The target was a macro domain-containing protein from the Cyanobacteriota/Melainabacteria group.

Target sequence: MPQKQLYSTTLVLWLGDITQSTADAIINDASPNLTPVRGPNKTIFTAAGAPLVTECKKVIDHQGPLQPTQNCVTDAGLLKVKYIIHAVGPNWQGGNAGEEQLLGSTYTNALKTAADHAMSSVSITPLGIGDHARYPVEKSALVAVHAIEEFCRADERLKQIQFMISDSFVYSVFQKALTS

Starting antibody Fv, numbered sequentially along each chain: VH: QVQLQQSDAELVKPGASVKISCKASGYIYTALDFHWAKQKPEQGLEWIGYIRSNGVDIKYNEKFKGKATLTADKSSSTAYMQLNSLTSEDSAVYFCKRLPLEHWGQGTTLTVSS VL: DIQMTQSPASLSVSVGETVTITCRASENIGKRLAWYQQKQGKSPQLLVYAAKRLHDGVPSRFSGSGSGTQYSLKINSLQSEDFGSYYCQHYDLYLWTFGGGTRLEIK

Predicted complex (target, then binder):
């Protein structure tokens, strides 16, 4: 099981289903309207069930769509974790619209939200690579590892961060980025 | 703007019960725990317990089991703490609190007087 | 359960002095420690979170430090508005523990 010690935080890479997480929370790769989209996002919604849909609708009715780098916290519905942090990354537009900085901020803002909410462990799907945003997987993995390392250097409250990736190609890309 | 508004001060007789409320407003998040703490005059803070806004995930400091009962109403974003069989030892200011750490209620003063 | 031992219980000092308040945890709490200031009759106000991070708007004369089981709050060049009570707190999703408090009084 690949892992990297980042100051006081252990970053772990798992090939597995994020809905089986035993962390304090899941960080979901969210669409701006907090609706299900193909991939790990839809897997999370399906497993969390109708209560998650209801919570997400309340958020959107209150504030409208989330913007890139923003996140929100909801109950986890039928999942065993206590919370879901829904993080919205940038849409990929070719790499010249500041997407690298925005994706980095998407990771660090979500991790700060977790730490500010007294969480000590989180499980993350890769952010920004779903059908709703389409960040190139290889580029996103490098951004993710760098952003997480920056966060853990400045903020030592999280004990463990778990990438839980079910797609074997995406897993291999993140494994390579973690060990570079 | 996030606010935690607690119910008004209470003056009650020994043996009575009281129910203190804490209403959260300005939250985008509906999934946060409500924590409660007790502070006797010129004394420190004691954690009483928490309840999640779903009303069912509850934990008490062992010292307060049987004394305090926590409930919550998710639809109104309001938590409640009932204190039973009141004695002069229950005279204190009671605070509600949520995460993030800066959000405290204003406190509810309870005076139990014979 | 985690025990928090805060010291000293009280301090008499003059404006302009530097003070240090300490908290010892019964086990490693991973820097999930906050410091609060409380004025008489008011709710506690957050000073420091994550052991060392200053809450927005808190003067830079306040600083937090520590790791593992030992934590400190330092106040440089005390001002008249700094007198009051101070509390440390360990926090996680399931359990909160407060230190016994420190009353900081004008000498």
């Amino acid at each position: 099981m690949p892992q990297k010690q980042l100051y006081s935080t252990t970053l772990v890479l798992w090939l597995g289903d994020i809905t089986q997480s035993t962390a304090d929370a899941i960080i979901n790769d969210a669409s701006p309207n907090l609706t299900p989209v193909r991939g790990p996002n839809k897997t999370i919604f399906t497993a969390a069930g109708a209560p998650l849909v209801t919570e997400c609708k309340k958020v959107i009715d209150h504030q409208g769509p989330l913007q890139p780098t923003q996140n929100c916290v909801t109950d986890a519905g039928l999942l065993k974790v206590k919370y879901i942090i829904h993080a919205v990354g940038p849409n990929w537009q070719g790499g010249n619209a500041g997407e690298e900085q925005l994706l980095g901020s998407t990771y660090t803002n979500a991790l700060k939200t977790a730490a500010d909410h007294a969480m000590s462990s989180v499980s993350i799907t890769p952010l920004g690579i779903g059908d709703h945003a389409r960040y190139p997987v290889e580029k996103s993995a490098l951004v993710a590892v760098h952003a997480i390392e920056e966060f853990c250097r400045a903020d030592e409250r999280l004990k463990q961060i778990q990438f839980m990736i079910s797609d074997s190609f995406v897993y291999s890309v993140f494994q390579k980025a973690l060990t570079s | 703007q996030v606010q935690l508004q607690q119910s008004d001060a209470e003056l009650v007789k020994p043996g009575a019960s009281v129910k203190i409320s804490c209403k959260a407003s300005g939250y985008i998040y509906t999934a946060l725990d409500f924590h409660w703490a007790k502070q006797k005059p010129e004394q420190g803070l004691e954690w009483i317990g928490y309840i999640r806004s779903n009303g069912v995930d509850i934990k008490y400091n062992e010292k307060f089991k049987g004394k305090a009962t926590l409930t919550a109403d998710k639809s109104s974003s309001t938590a409640y703490m009932q204190l039973n069989s009141l004695t002069s030892e229950d005279s204190a200011v009671y605070f509600c609190k949520r995460l993030p750490l800066e959000h405290w209620g204003q406190g509810t003063t309870l005076t139990v007087s014979s | 359960d985690i025990q928090m031992t805060q010291s000293p219980a009280s301090l008499s000092v003059s404006v302009g002095e530097t003070v240090t308040i300490t908290c010892r945890a019964s086990e490693n709490i991973g820097k999930r420690l906050a410091w609060y200031q409380q004025k008489q009759g008011k709710s506690p106000q957050l000073l420091v979170y994550a052991a060392k991070r200053l809450h927005d708007g808190v003067p830079s004369r306040f600083s937090g430090s520590g790791s593992g089981t030992q934590y400190s709050l330092k106040i440089n060049s005390l001002q008249s508005e700094d007198f009051g009570s101070y509390y440390c707190q360990h926090y996680d999703l399931y359990l909160w523990t407060f230190g016994g408090g420190t009353r900081l009084e004008i000498k």

All structures and outcomes below came from computational prediction, not from measurement.

## Trial 1

VH Y50Q and L99E, with VL L93Y, ranked far worse than the starting design. The original side chains had hydrogen-bonded to target K82 and rested against target H117 and D24, respectively. The variant could not be placed reliably, leaving the cause unresolved.

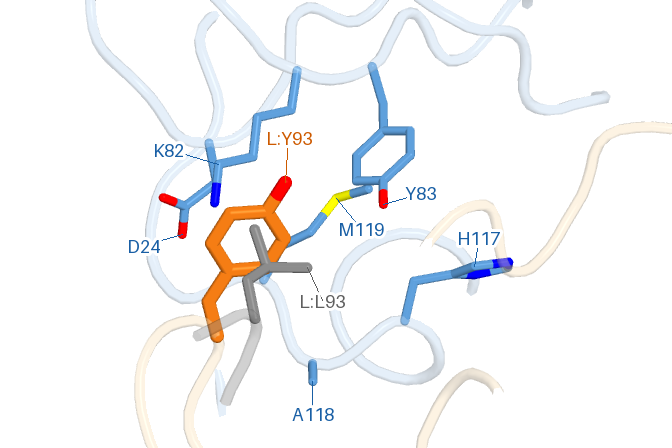
VL L93Y near target D24, Y83 and A118, with the old side chain gray, the new one orange and target residues blue. Here and below, any dashes link polar atoms that lie close in one sampled model; the description keeps to bonds found in a majority of the models.

## Trial 2

VH Y29R and L99K underperformed in silico. The CDR-H1 arginine only skimmed the surface around target V73, and the lysine kept leucine's contact with target H117. Framework VH K74 lost its salt bridges to target E55 and D75, a plausible cost.

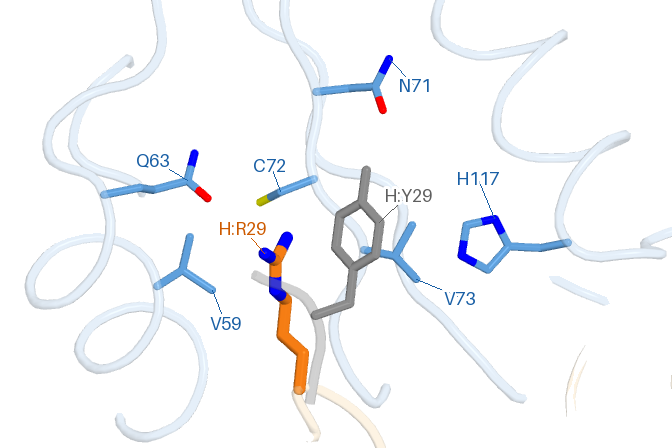
VH Y29R near target V59, Q63 and V73.

## Trial 3

VL G30S, R32Y and L93I were strongly disfavored by the calculation. No dependable complex emerged. In CDR-L1, VL R32 had hydrogen-bonded to the target R157 backbone, but its replacement could not be separated from the other substitutions.

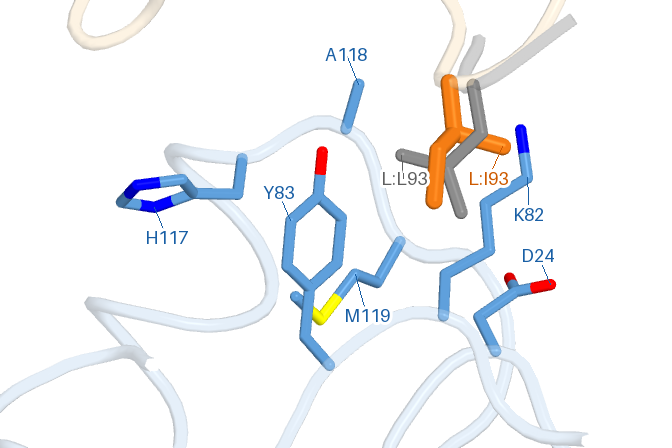
VL L93I near target D24, Y83 and A118.

## Trial 4

With VH Y29F and VL K31S, the modelled interface improved, and this became the best design so far. The serine traded lysine's salt bridge to target E156 for a hydrogen bond, suggesting that a small polar group sufficed. Phenylalanine, like tyrosine, only grazed target V73, while VH P100 gained contact with target H117.

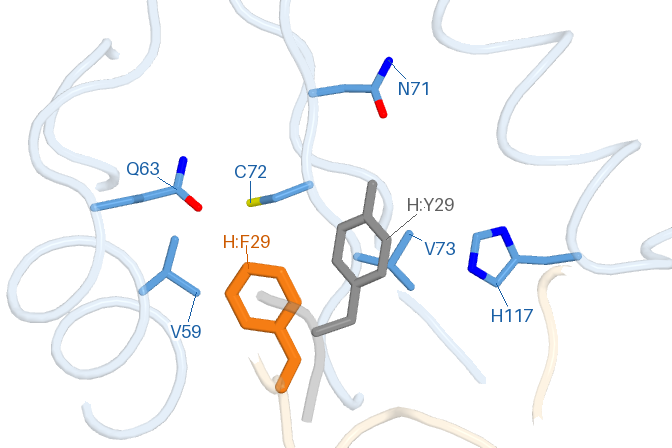
VH Y29F near target V59, C72 and V73.

## Trial 5

VL G30A and D92F ranked far below the best design so far. The glycine had lain loosely by target E156 and the aspartate by target A118, yet the variant had no trustworthy binding mode. Such faint contacts did not explain the loss; altered loop shapes might.

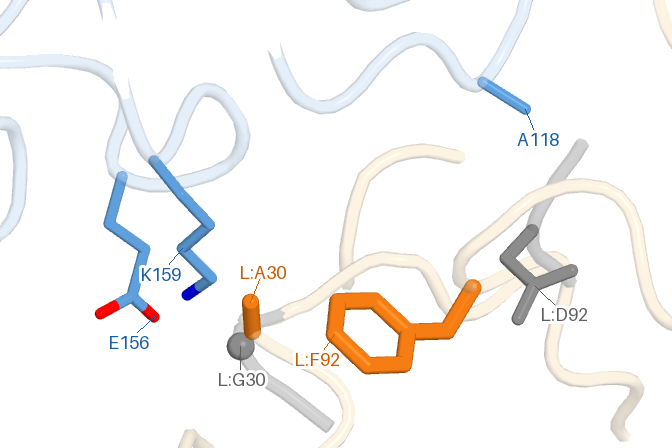
VL G30A and D92F, laid onto the earlier pose, near target A118, E156 and K159.

## Trial 6

VL S31D and L93I were predicted to bind much worse, and the docking was uncertain. Aspartate put a negative charge where serine had bonded to acidic target E156. In CDR-L3, leucine had nestled against target D24 and Y83, with a backbone hydrogen bond to target A118; a β-branched isoleucine may have fitted poorly there.

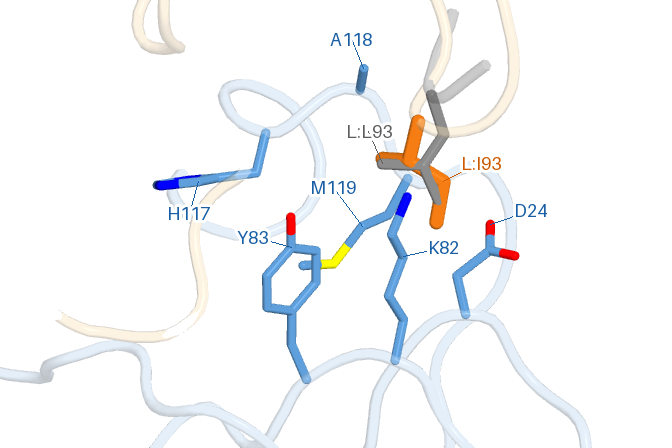
VL L93I near target D24, Y83 and A118.

## Trial 7

The modelled interface deteriorated sharply with VH D57Y and VL D92W. No reliable pose remained. Tyrosine could not reproduce the CDR-H2 aspartate's salt bridge to target K82, and tryptophan added bulk at a position that had scarcely reached target A118.

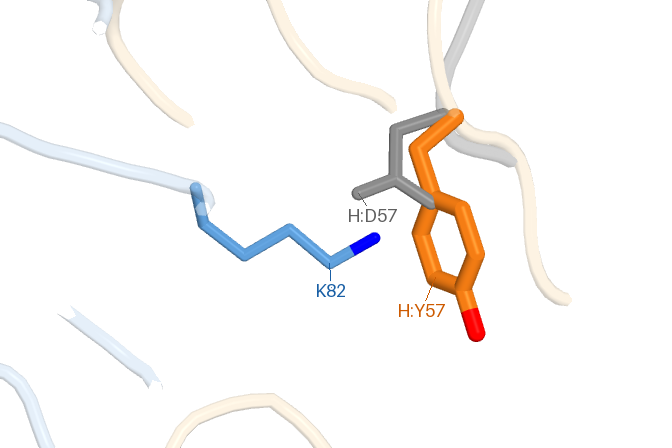
VH D57Y, laid onto the earlier pose, near target K82.

## Trial 8

VH Y27L and VL S31D ranked worse. Leucine gave up tyrosine's hydrogen bond to target Q63 and most of its contact with target H62. Aspartate replaced the hydrogen bond to target E156 with a likely repulsion. A pose survived here, hinting that VL L93I had contributed to the larger loss in trial 6.

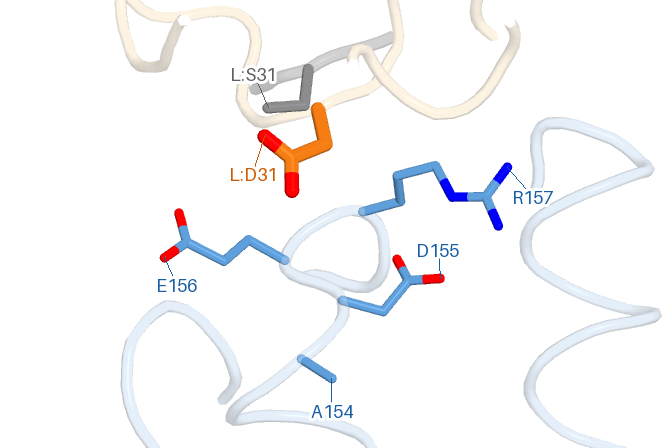
VL S31D near target D155, E156 and R157.

## Trial 9

VH D57E and VL R32S underperformed by a wide margin in silico. Glutamate preserved the salt bridge to target K82. Serine, however, made no lasting contact where arginine had hydrogen-bonded to the backbones of target A118, M119 and R157, making its short reach the likelier cause.

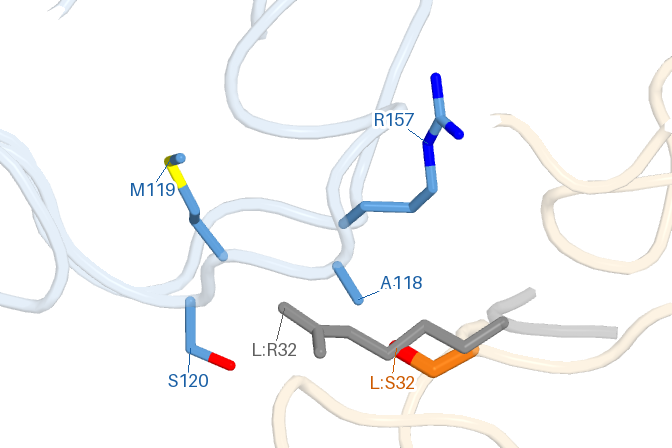
VL R32S near target A118, M119 and R157.

## Trial 10

The calculation disfavored VL R32Y and R53A. Tyrosine was long enough to keep the bonds to the target M119 and R157 backbones, though not to A118. Alanine removed the CDR-L2 salt bridge to target D155. Either loss could have mattered.

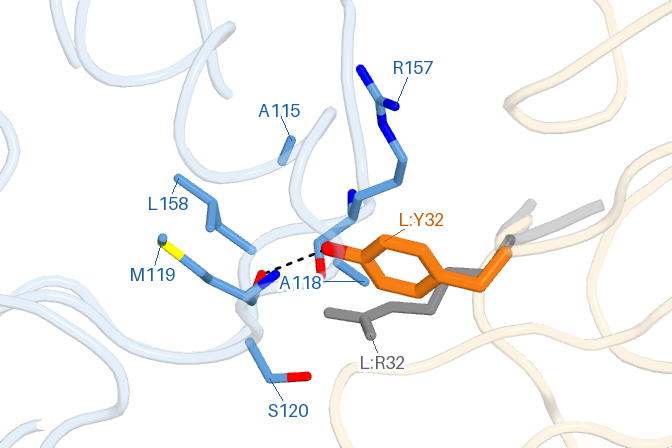
VL R32Y near target A118, M119 and R157.

## Trial 11

VH D33N and VL S31Y left the ranking essentially unchanged and were not retained. Asparagine lost aspartate's hydrogen bond to target Y83, whereas tyrosine maintained serine's bond to target E156. A new hydrogen bond from VL Y91 to target R157 may have offset the loss.

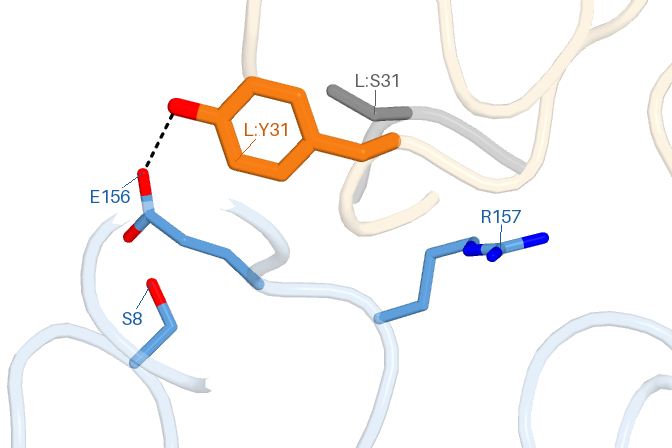
VL S31Y near target S8, E156 and R157.

## Trial 12

VL G30Y and L93G were predicted to bind worse. Tyrosine added contact with target S8, E156 and K159. Glycine kept the backbone bond to target A118 but had no side chain to cover target D24 and Y83, which may have outweighed that gain.

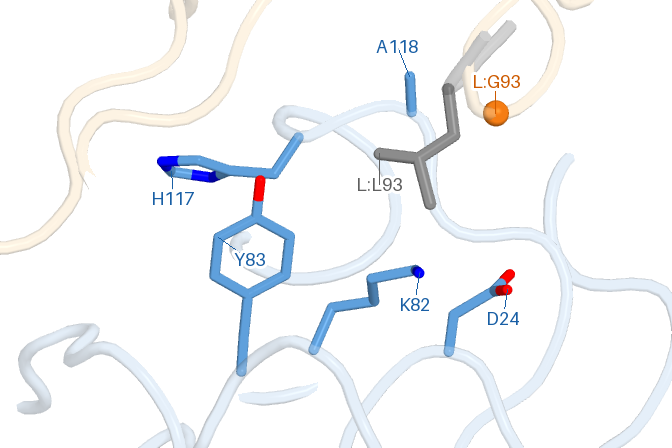
VL L93G near target D24, Y83 and A118.

## Trial 13

VL R53K and D92M ranked far worse, with no credible placement on the target. Lysine preserved the charge that had paired with target D155, though not arginine's geometry. As in trials 5 and 7, the pose was lost when VL D92 was replaced, suggesting a structural role, although it was never changed alone.

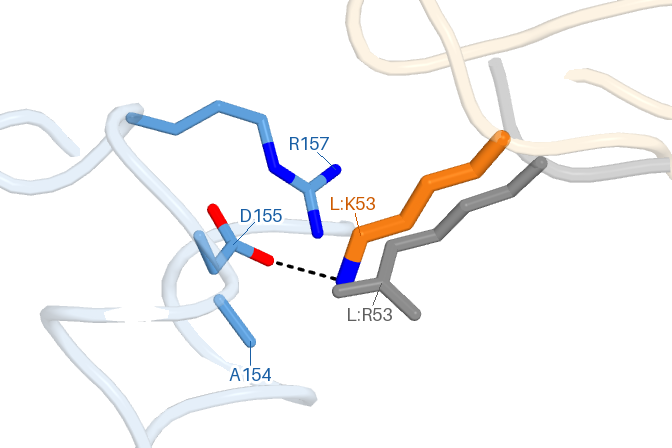
VL R53K near target A154, D155 and R157.

## Trial 14

VH Y50F, with VL S31Q and Y49R, was heavily disfavored by the calculation. The binding mode was unresolved. Glutamine lengthened the partner of target E156, and VH Y50 had only brushed target Y83. Framework VL Y49 had lain near target K112, D116 and R157, where added positive charge may have been unwelcome.

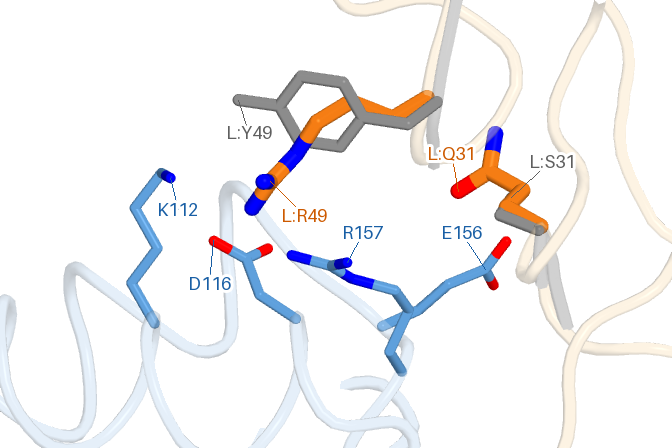
VL Y49R and S31Q, laid onto the earlier pose, near target K112, D116, E156 and R157.

## Trial 15

VH Y27L and F29Y, with VL Y94R, outperformed the best design so far in silico and replaced it. The restored tyrosine settled against target V59, and the VH G26 backbone bonded to target H62, perhaps compensating for leucine's lost bond to target Q63. Arginine exchanged a close contact with target K82 for a like-charge encounter, which did not explain the gain. The recurrence of VH Y27L pointed toward VL S31D as the liability in trial 8.

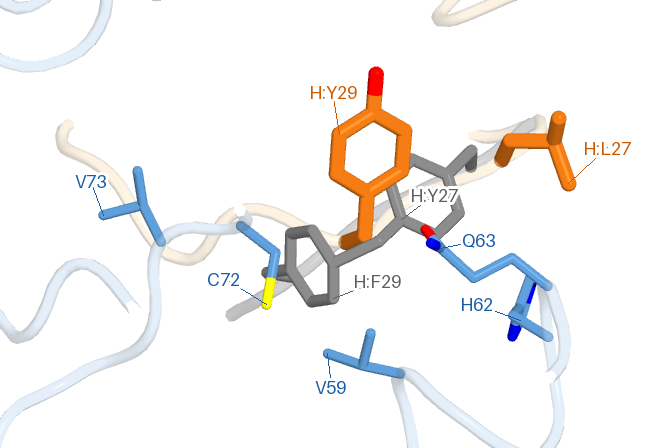
VH F29Y and Y27L near target V59, H62 and Q63.

## Trial 16

VH L27Y and VL R94N ranked better and were carried forward. Neutral asparagine made little contact with target K82 but plausibly relieved the repulsion. The returning tyrosine merely grazed target Q63, while VH Y29 gained contact with target V73 and VH L101 with target D116.

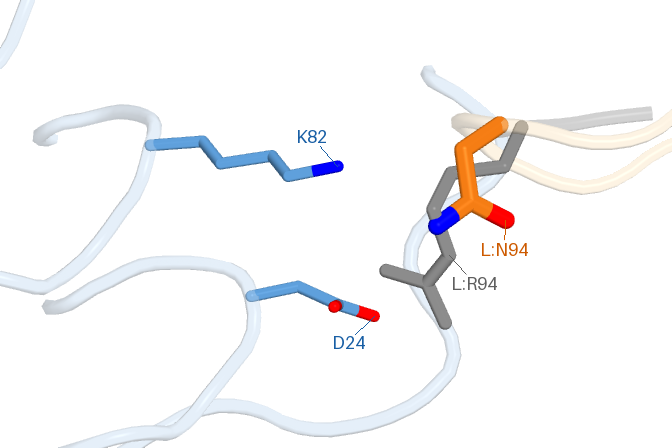
VL R94N near target D24 and K82.

## Trial 17

With VH D33Y and P100Y and VL L93V, the modelled interface deteriorated. The tyrosines lay against target K82 and Y83, and D116 and H117, respectively. However, aspartate's hydrogen bond to target Y83 disappeared, valine lost leucine's contact with that ring, and VH L101 left target D116. The added bulk apparently did not compensate.

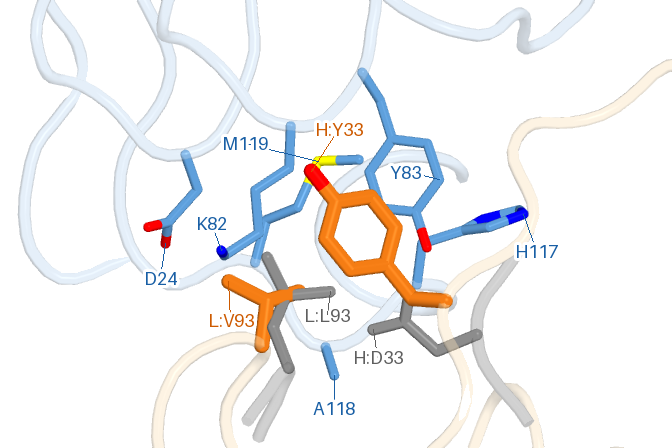
VL L93V and VH D33Y near target K82, Y83 and A118.

## Final design and target preferences

The trial 16 design was the overall best, ranking far above the start with a confidently predicted interface. Because the VH substitutions had reverted, it differed only by VL K31S and Y94N, neither of which was tested alone.

Final sequence: VH: QVQLQQSDAELVKPGASVKISCKASGYIYTALDFHWAKQKPEQGLEWIGYIRSNGVDIKYNEKFKGKATLTADKSSSTAYMQLNSLTSEDSAVYFCKRLPLEHWGQGTTLTVSS VL: DIQMTQSPASLSVSVGETVTITCRASENIGSRLAWYQQKQGKSPQLLVYAAKRLHDGVPSRFSGSGSGTQYSLKINSLQSEDFGSYYCQHYDLNLWTFGGGTRLEIK

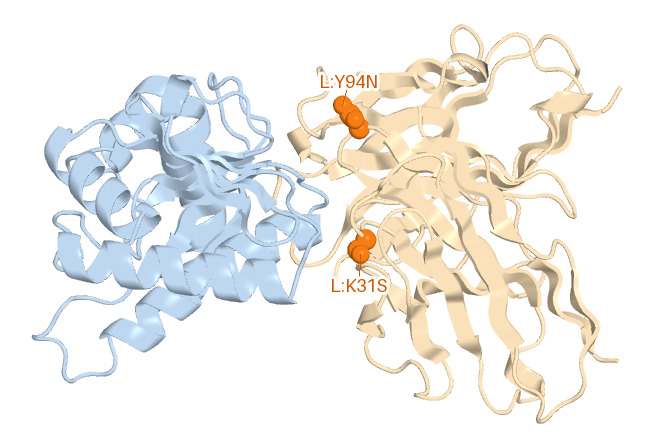
The final complex, target pale blue and binder pale orange, with side chains that differ from the start as orange spheres.

The predictions favored complementary charges at three sites: VH D57 against target K82, VH K74 against target E55 and D75, and VL R53 against target D155. The target's loop backbone around A118 and R157 appeared to suit a long hydrogen-bond donor, with arginine preferred at VL position 32. VL L93 covered target D24, Y83, A118 and M119, and every variant replacing it ranked lower. VH D33 bonded to target Y83, VH Y29 and A31 lay along the target C72–D75 strand, and VH L99 and L101 met the target helix at H117 and D116.

The best-ranked design had small, neutral polar residues at VL positions 31 and 94, beside target E156 and K82. The calculations argued against an acid facing target E156, a short side chain at VL position 32, and replacement of VL G30 or D92. Because substitutions always came in groups, these preferences remained inferences.